Client: The binder covers a patch of strands and loops, with aromatic and charged side chains, on an NTP pyrophosphohydrolase from Bifidobacteriaceae.

The target is: MSTKQLDMSVTPRIVSSTDVFSGPIFTVKDVRIALRTKDGDDVTIRRQLIDHAPAVILLPHDTERDLYLVEKEYRVGRNGYVMGVPAGLIDAEEDPRHAMLRELREETSVVADDYDVIEAAQCYSSEGMTNEMAYTYVLDLHKWHYEQQDLDPDEYVSYRWVDWDELTTCGIREAHSFIAIQCEQMRRMRAGR

The starting 63-residue minibinder is: SDDEDWIELSELFRQAHQLQNKFRANGKDADSPEFKEIFKLVGKGIPESLEKIRKLIEELLKQ

This is the structural model for those sequences.
Amino acid sequence: MSTKQLDMSVTPRIVSSTDVFSGPIFTVKDVRIALRTKDGDDVTIRRQLIDHAPAVILLPHDTERDLYLVEKEYRVGRNGYVMGVPAGLIDAEEDPRHAMLRELREETSVVADDYDVIEAAQCYSSEGMTNEMAYTYVLDLHKWHYEQQDLDPDEYVSYRWVDWDELTTCGIREAHSFIAIQCEQMRRMRAGR
Amino acid sequence: SDDEDWIELSELFRQAHQLQNKFRANGKDADSPEFKEIFKLVGKGIPESLEKIRKLIEELLKQ
């Protein structure tokens, strides 16, 4: 074990990065990084990185009815059907707000006609193991409709509109969903709702 | 609630949403107490309310 302290003012340098698995959703990289010590030497550490596209996460709010759209979806990390909010990947070079509206339409058939976008957070999902950046929104839908010429909604995800009490008690355990719900909690409190 | 109740609540919401739009398009009362009660009950998601939601939709369809 090195007894030398790191010079954290010096940017770490990736020495090597090897793909050890590539799947349809992410690539796992075996990475070696040089870290500068205060003595001017380098120490090499080894980490695994889940290389993952950025994502949008959104809490849709039907403002007329004061209902929120939640989903139930199989999640491999829990090996079960779990509650969350709509989410999807951002395409290459796609603006996150465009991705949010596209994912809402494609996944749920909801087309936003008159809406406001609230930026709840922009943060890493788990930066100790992945570079996934998550763009989390609350979406106030003042007017919206279901797309009548929907080609085929995602049959592996189920959606339901719930009131605030149900949203906060239905068992959501997904971190970005919590962030969106906490943002909405603060907004409701400030508005006297 | 089980998966069947989840699916039915989703379907009942979609039915009520579409019916409300039809009421608005035809000059009918889209803001009646029946619609308000339907969306309140759907939002709560209590399985015992499914029968009441169905009956309220049936009442609106007769108009």

Consultant: Its first helix makes most of the contacts. Every structure and effect here is computed by a model, with no binding measurements behind it.

Client: What does R14N do? R14, on that helix, rests against target Y146.

Consultant: Predicted affinity falls sharply, and no reliable pose emerges. Asparagine may be too short and polar to cover the ring.

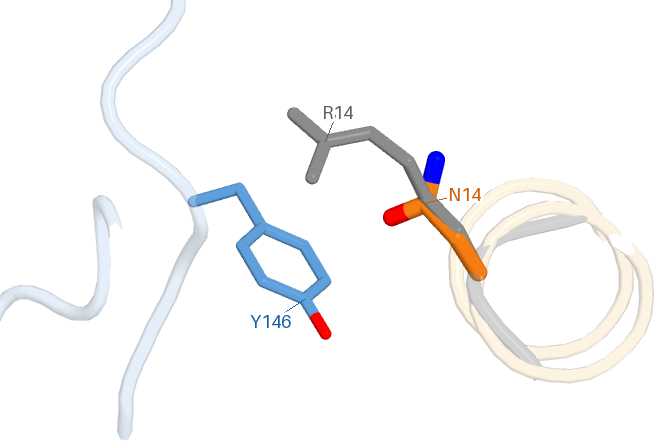
R14N is overlaid on the parent's pose near Y146, with the old side chain gray, the new one orange and target residues blue. Throughout, dashed lines are the polar contacts of just the one model drawn; the text counts only contacts that most of the models share.

Client: And H17E+F39M? H17 touches target R65, W144 and Y146, while F39, on the second helix, meets R65.

Consultant: The calculation strongly disfavors the pair and cannot place the binder with confidence. Either change could be responsible.

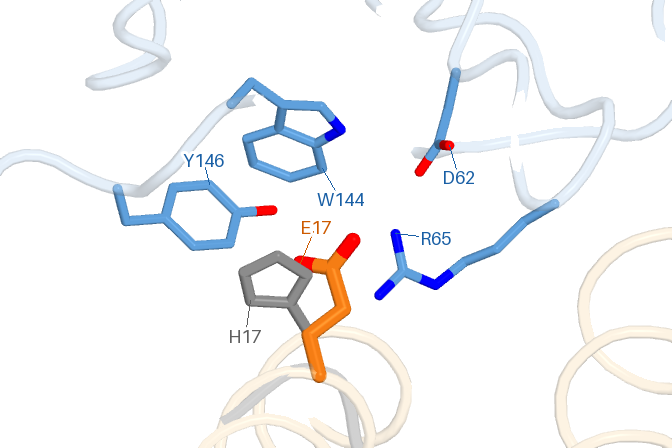
H17E is overlaid near target R65, W144 and Y146.

Client: D3S+W6F? D3 forms a salt bridge with target K72. W6 lies against target E71, K72, M83 and S158 through R160, hydrogen-bonding to S158.

Consultant: This is expected to be a much weaker binder. Its placement is uncertain, but losing both a charge and the indole NH may matter.

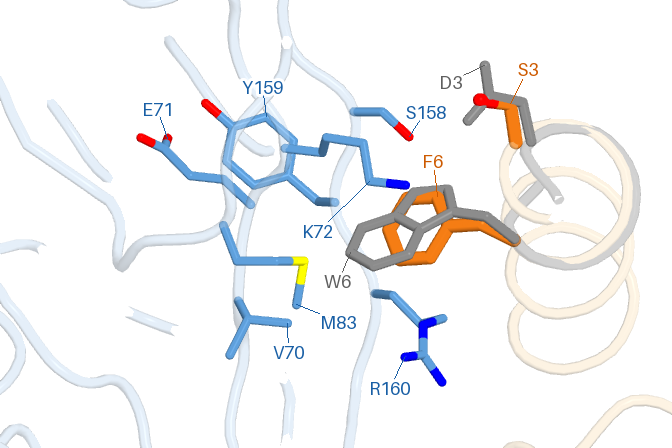
D3S+W6F is overlaid near target K72, M83 and S158.

Client: What about W6Y alone, in that same pocket?

Consultant: Predicted affinity falls steeply, with no dependable pose. Tyrosine probably cannot reproduce the indole's breadth and hydrogen-bond geometry.

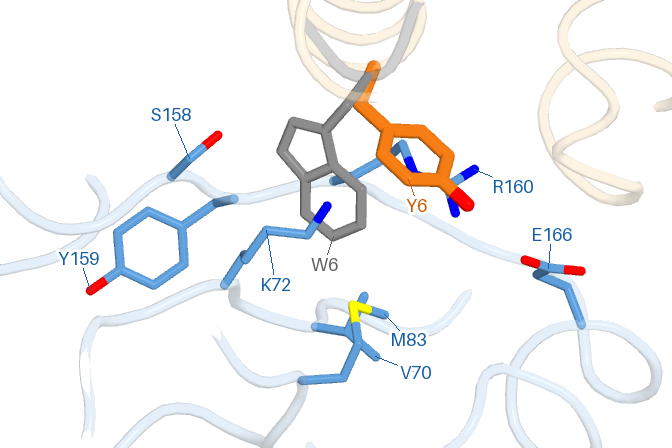
W6Y is overlaid near target M83, S158 and R160.

Client: S10L+H17W? S10 hydrogen-bonds to the backbone of target Y159, and H17 lies by W144 and Y146.

Consultant: The variant is heavily disfavored by the calculation, its position unresolved. Leucine cannot make that bond, and either larger residue might crowd the interface.

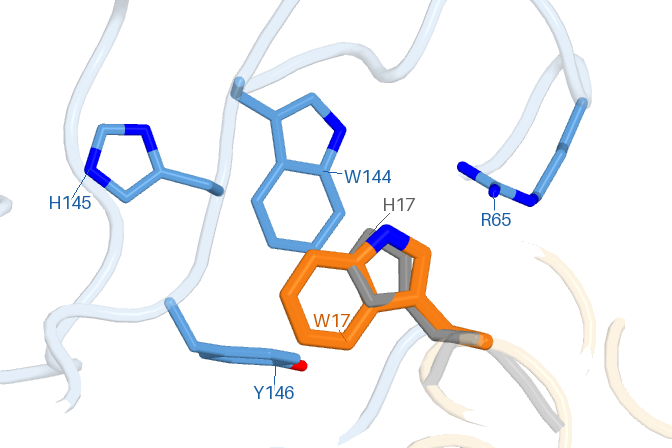
H17W is overlaid near target R65, W144 and Y146.

Client: R14I+H17F replaces two residues touching target Y146. How does it fare?

Consultant: It is expected to be a far weaker binder. Without a trustworthy pose, the contacts offer no explanation.

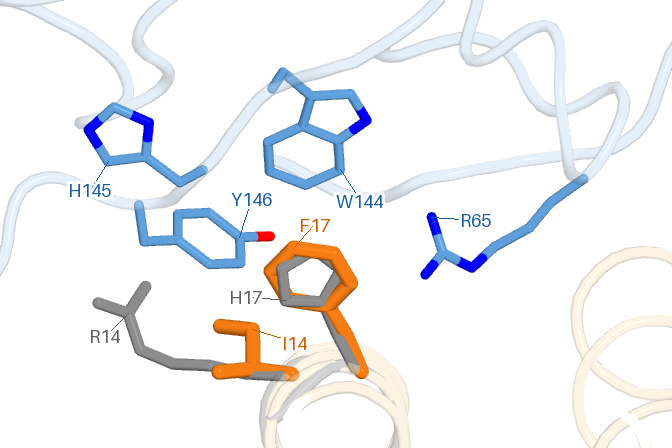
R14I+H17F is overlaid near target W144 and Y146.

Client: And R14I+R24I? Besides R14's contact with Y146, R24 pairs with target E64 and sits near the like-charged R65.

Consultant: Predicted affinity falls a long way, and the binder has no clear placement. Losing the salt bridge may contribute, though neither change is isolated.

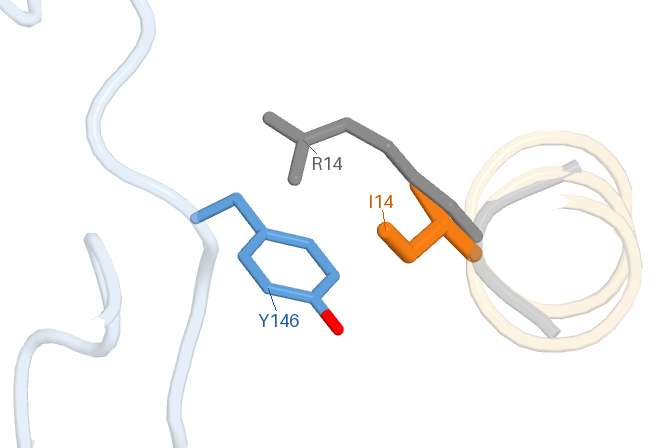
R14I is overlaid near target Y146.

Client: E11K? E11 has no consistent contact with the target.

Consultant: Predicted affinity rises sharply, and this variant becomes the parent. K11 has no steady partner either, so contacts don't explain the gain. Reversing the charge plausibly suits the target's acidic loop around D152 and D154.

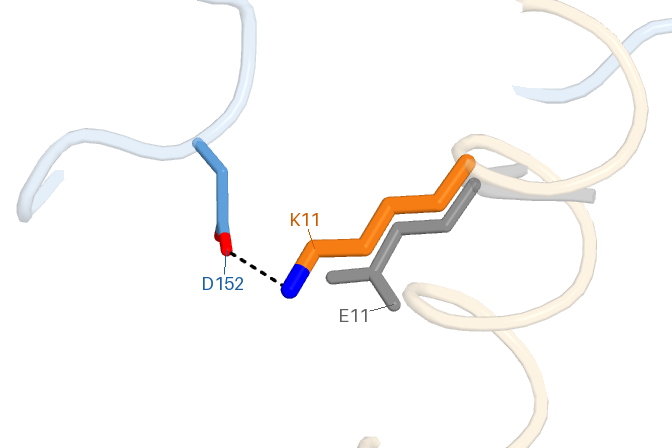
E11K is shown with target D152.

Client: On that parent, F13L? F13 sits among target R65, L67, W144, Y146 and W161.

Consultant: The calculation strongly disfavors it and gives no reliable pose. Leucine probably fills this aromatic pocket less well than a flat ring.

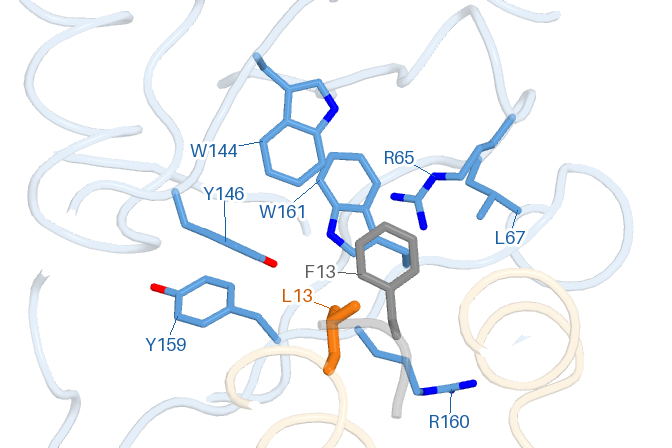
F13L is shown with target L67, W144, Y146 and W161.

Client: S10V, at the serine bonded to target Y159's backbone?

Consultant: A much weaker binder is expected, with its pose in doubt. Valine lacks the hydroxyl, and its branch may not fit so close to the strand.

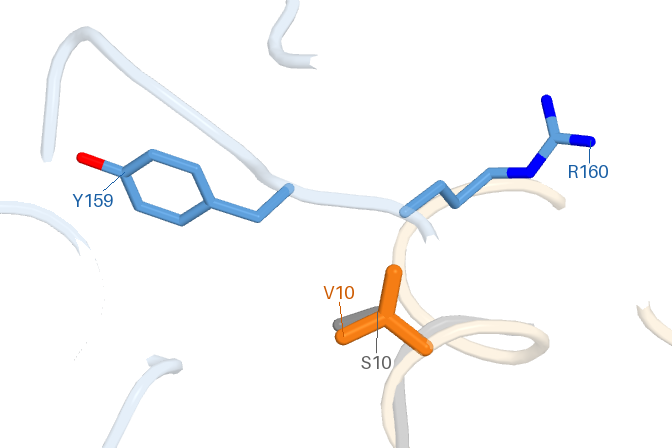
S10V is overlaid near target Y159 and R160.

Client: F13W, in the pocket lined by target W144 and W161?

Consultant: Predicted affinity falls steeply, and no convincing complex forms. Taken with leucine, this suggests a pocket sized for phenylalanine.

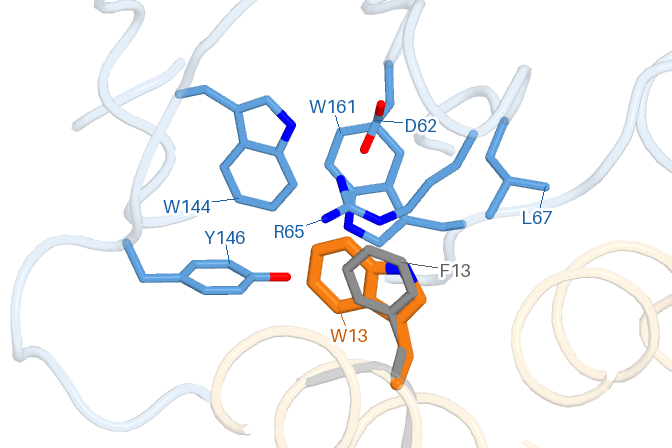
F13W is overlaid near target L67, W144 and W161.

Client: D3A, at the aspartate paired with target K72?

Consultant: It is strongly disfavored by the calculation. The pose is uncertain, but alanine cannot form the salt bridge, and aspartate may also stabilize the start of the helix.

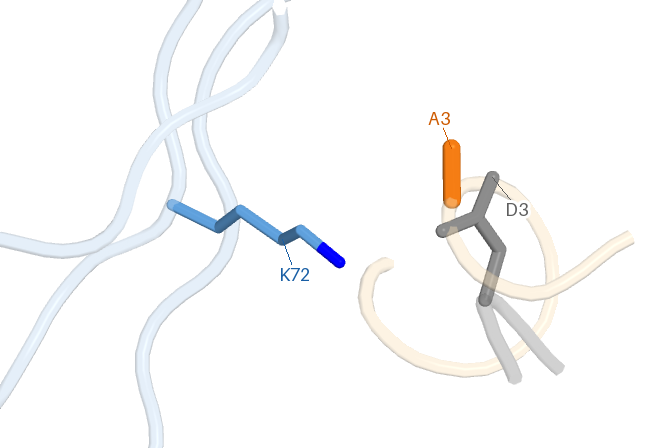
D3A is shown with target K72.

Client: H17D+R24D? In this parent, H17 touches target W144 and Y146, and R24 still pairs with E64.

Consultant: Predicted affinity falls greatly, leaving no settled pose. D24 might repel E64, and aspartate is a poor helix former at either site.

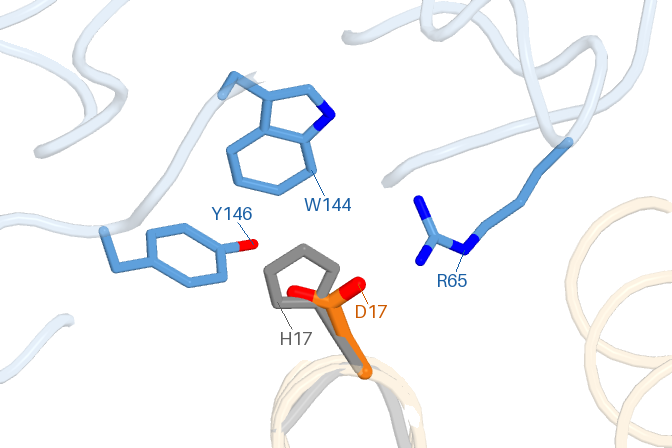
H17D is overlaid near target R65, W144 and Y146.

Client: W6F by itself? W6 now touches target V70 as well as its earlier partners.

Consultant: This is expected to be a far weaker binder. F6 keeps M83 and S158 through R160, but loses V70, E71, K72 and the hydrogen bond. The smaller ring apparently cannot span the pocket.

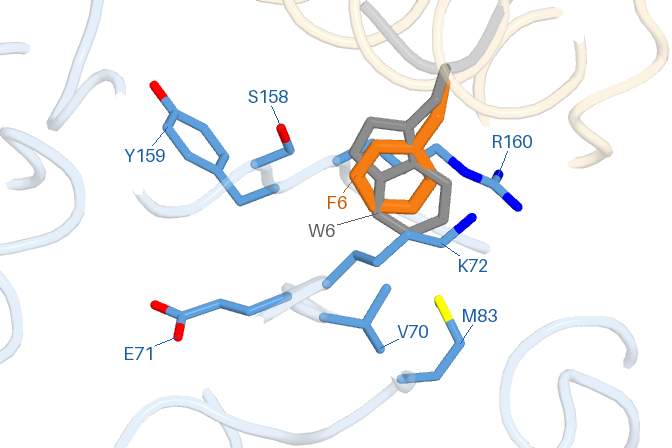
W6F is shown with target V70, E71, K72, M83 and S158.

Client: And W6F+R14T? W6 fills that pocket, while R14 now touches target Y146 and L151.

Consultant: The calculation heavily disfavors it, with no secure placement. W6F is costly alone, so threonine's share is unclear.

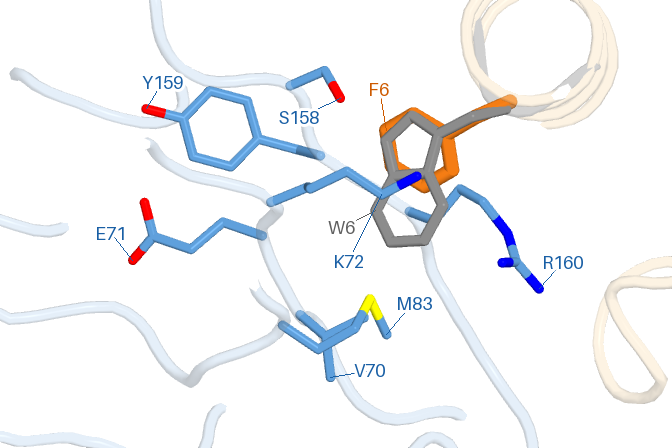
W6F is overlaid near target K72, M83 and R160.

Client: What about H17E alone, where histidine meets target W144 and Y146?

Consultant: Predicted affinity rises, making this the parent. E17 keeps only Y146, while binder K11 gains contact with target P153 and a salt bridge to D154, so the benefit may be indirect. The earlier H17E+F39M result could reflect F39M or the absence of K11.

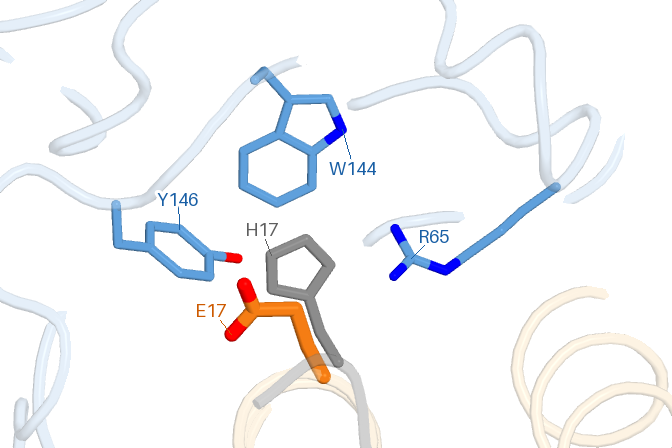
H17E is shown with target R65, W144 and Y146.

Client: K11E+F39W? K11 engages target P153 and D154, and F39 leans on R65.

Consultant: A far weaker binder is expected. W39 still touches R65, and salt bridges appear from binder E17 to target R65 and binder K44 to target D163 and D165. However, E11 has no steady partner, and W6 loses a hydrogen bond to target V157's backbone. Given E11K's effect, the charge reversal is the likelier cause, though F39W is not isolated.

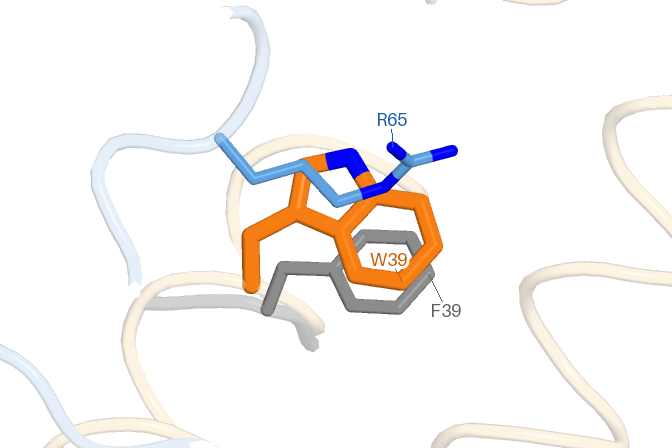
F39W is shown with target R65.

Client: R14I+N26E? R14 lies against target Y146 and L151, while N26 has no regular target contact.

Consultant: The calculation favors this variant, and both changes are kept. I14 retains those partners and adds P153, while E26 gains none. Better nonpolar packing or the added negative charge could be responsible. The earlier R14I variants had different companion changes and lacked K11 and E17, so context seems to matter.

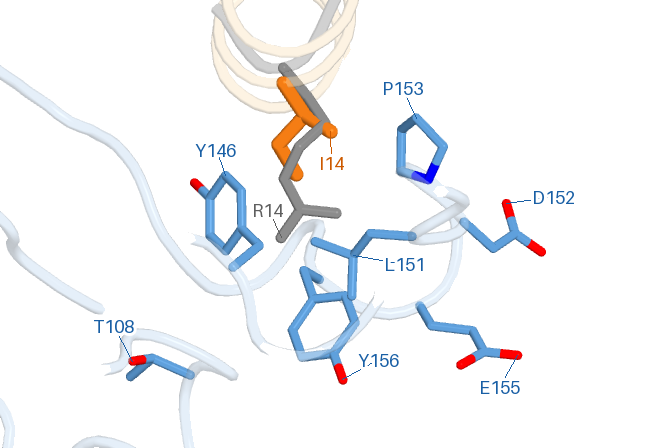
R14I is shown with target Y146, L151 and P153.

Client: Which design ranks highest overall?

Consultant: The one carrying E11K+R14I+H17E+N26E, expected to be a much stronger binder than the start: SDDEDWIELSKLFIQAEQLQNKFRAEGKDADSPEFKEIFKLVGKGIPESLEKIRKLIEELLKQ

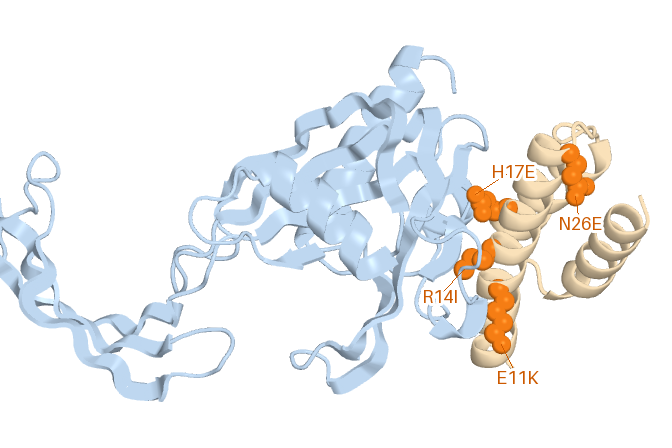
The final complex shows the target in pale blue, the binder in pale orange and side chains differing from the start as orange spheres.

Client: So what does this target want from a binder?

Consultant: The predictions favor a helix with two closely fitted aromatic anchors: W6 between target K72, M83 and the S158 strand, and F13 among target L67, W144, Y146 and W161. Between them, they favor a small hydrogen-bonding serine at 10 and a positive lysine at 11, facing target D154.

Position 14 appears to need enough hydrocarbon to cover target Y146 and L151, as arginine or isoleucine provides. Glutamate is favored at 17 with K11 present. D3 is worth keeping, although its salt bridge is absent from the final model. R24 and F39 stay too, on weaker evidence, since they change only in pairs.

The calculations argue against smaller rings at 6, leucine or tryptophan at 13, bulkier nonpolar residues at 10, asparagine at 14 and a negative charge at 11.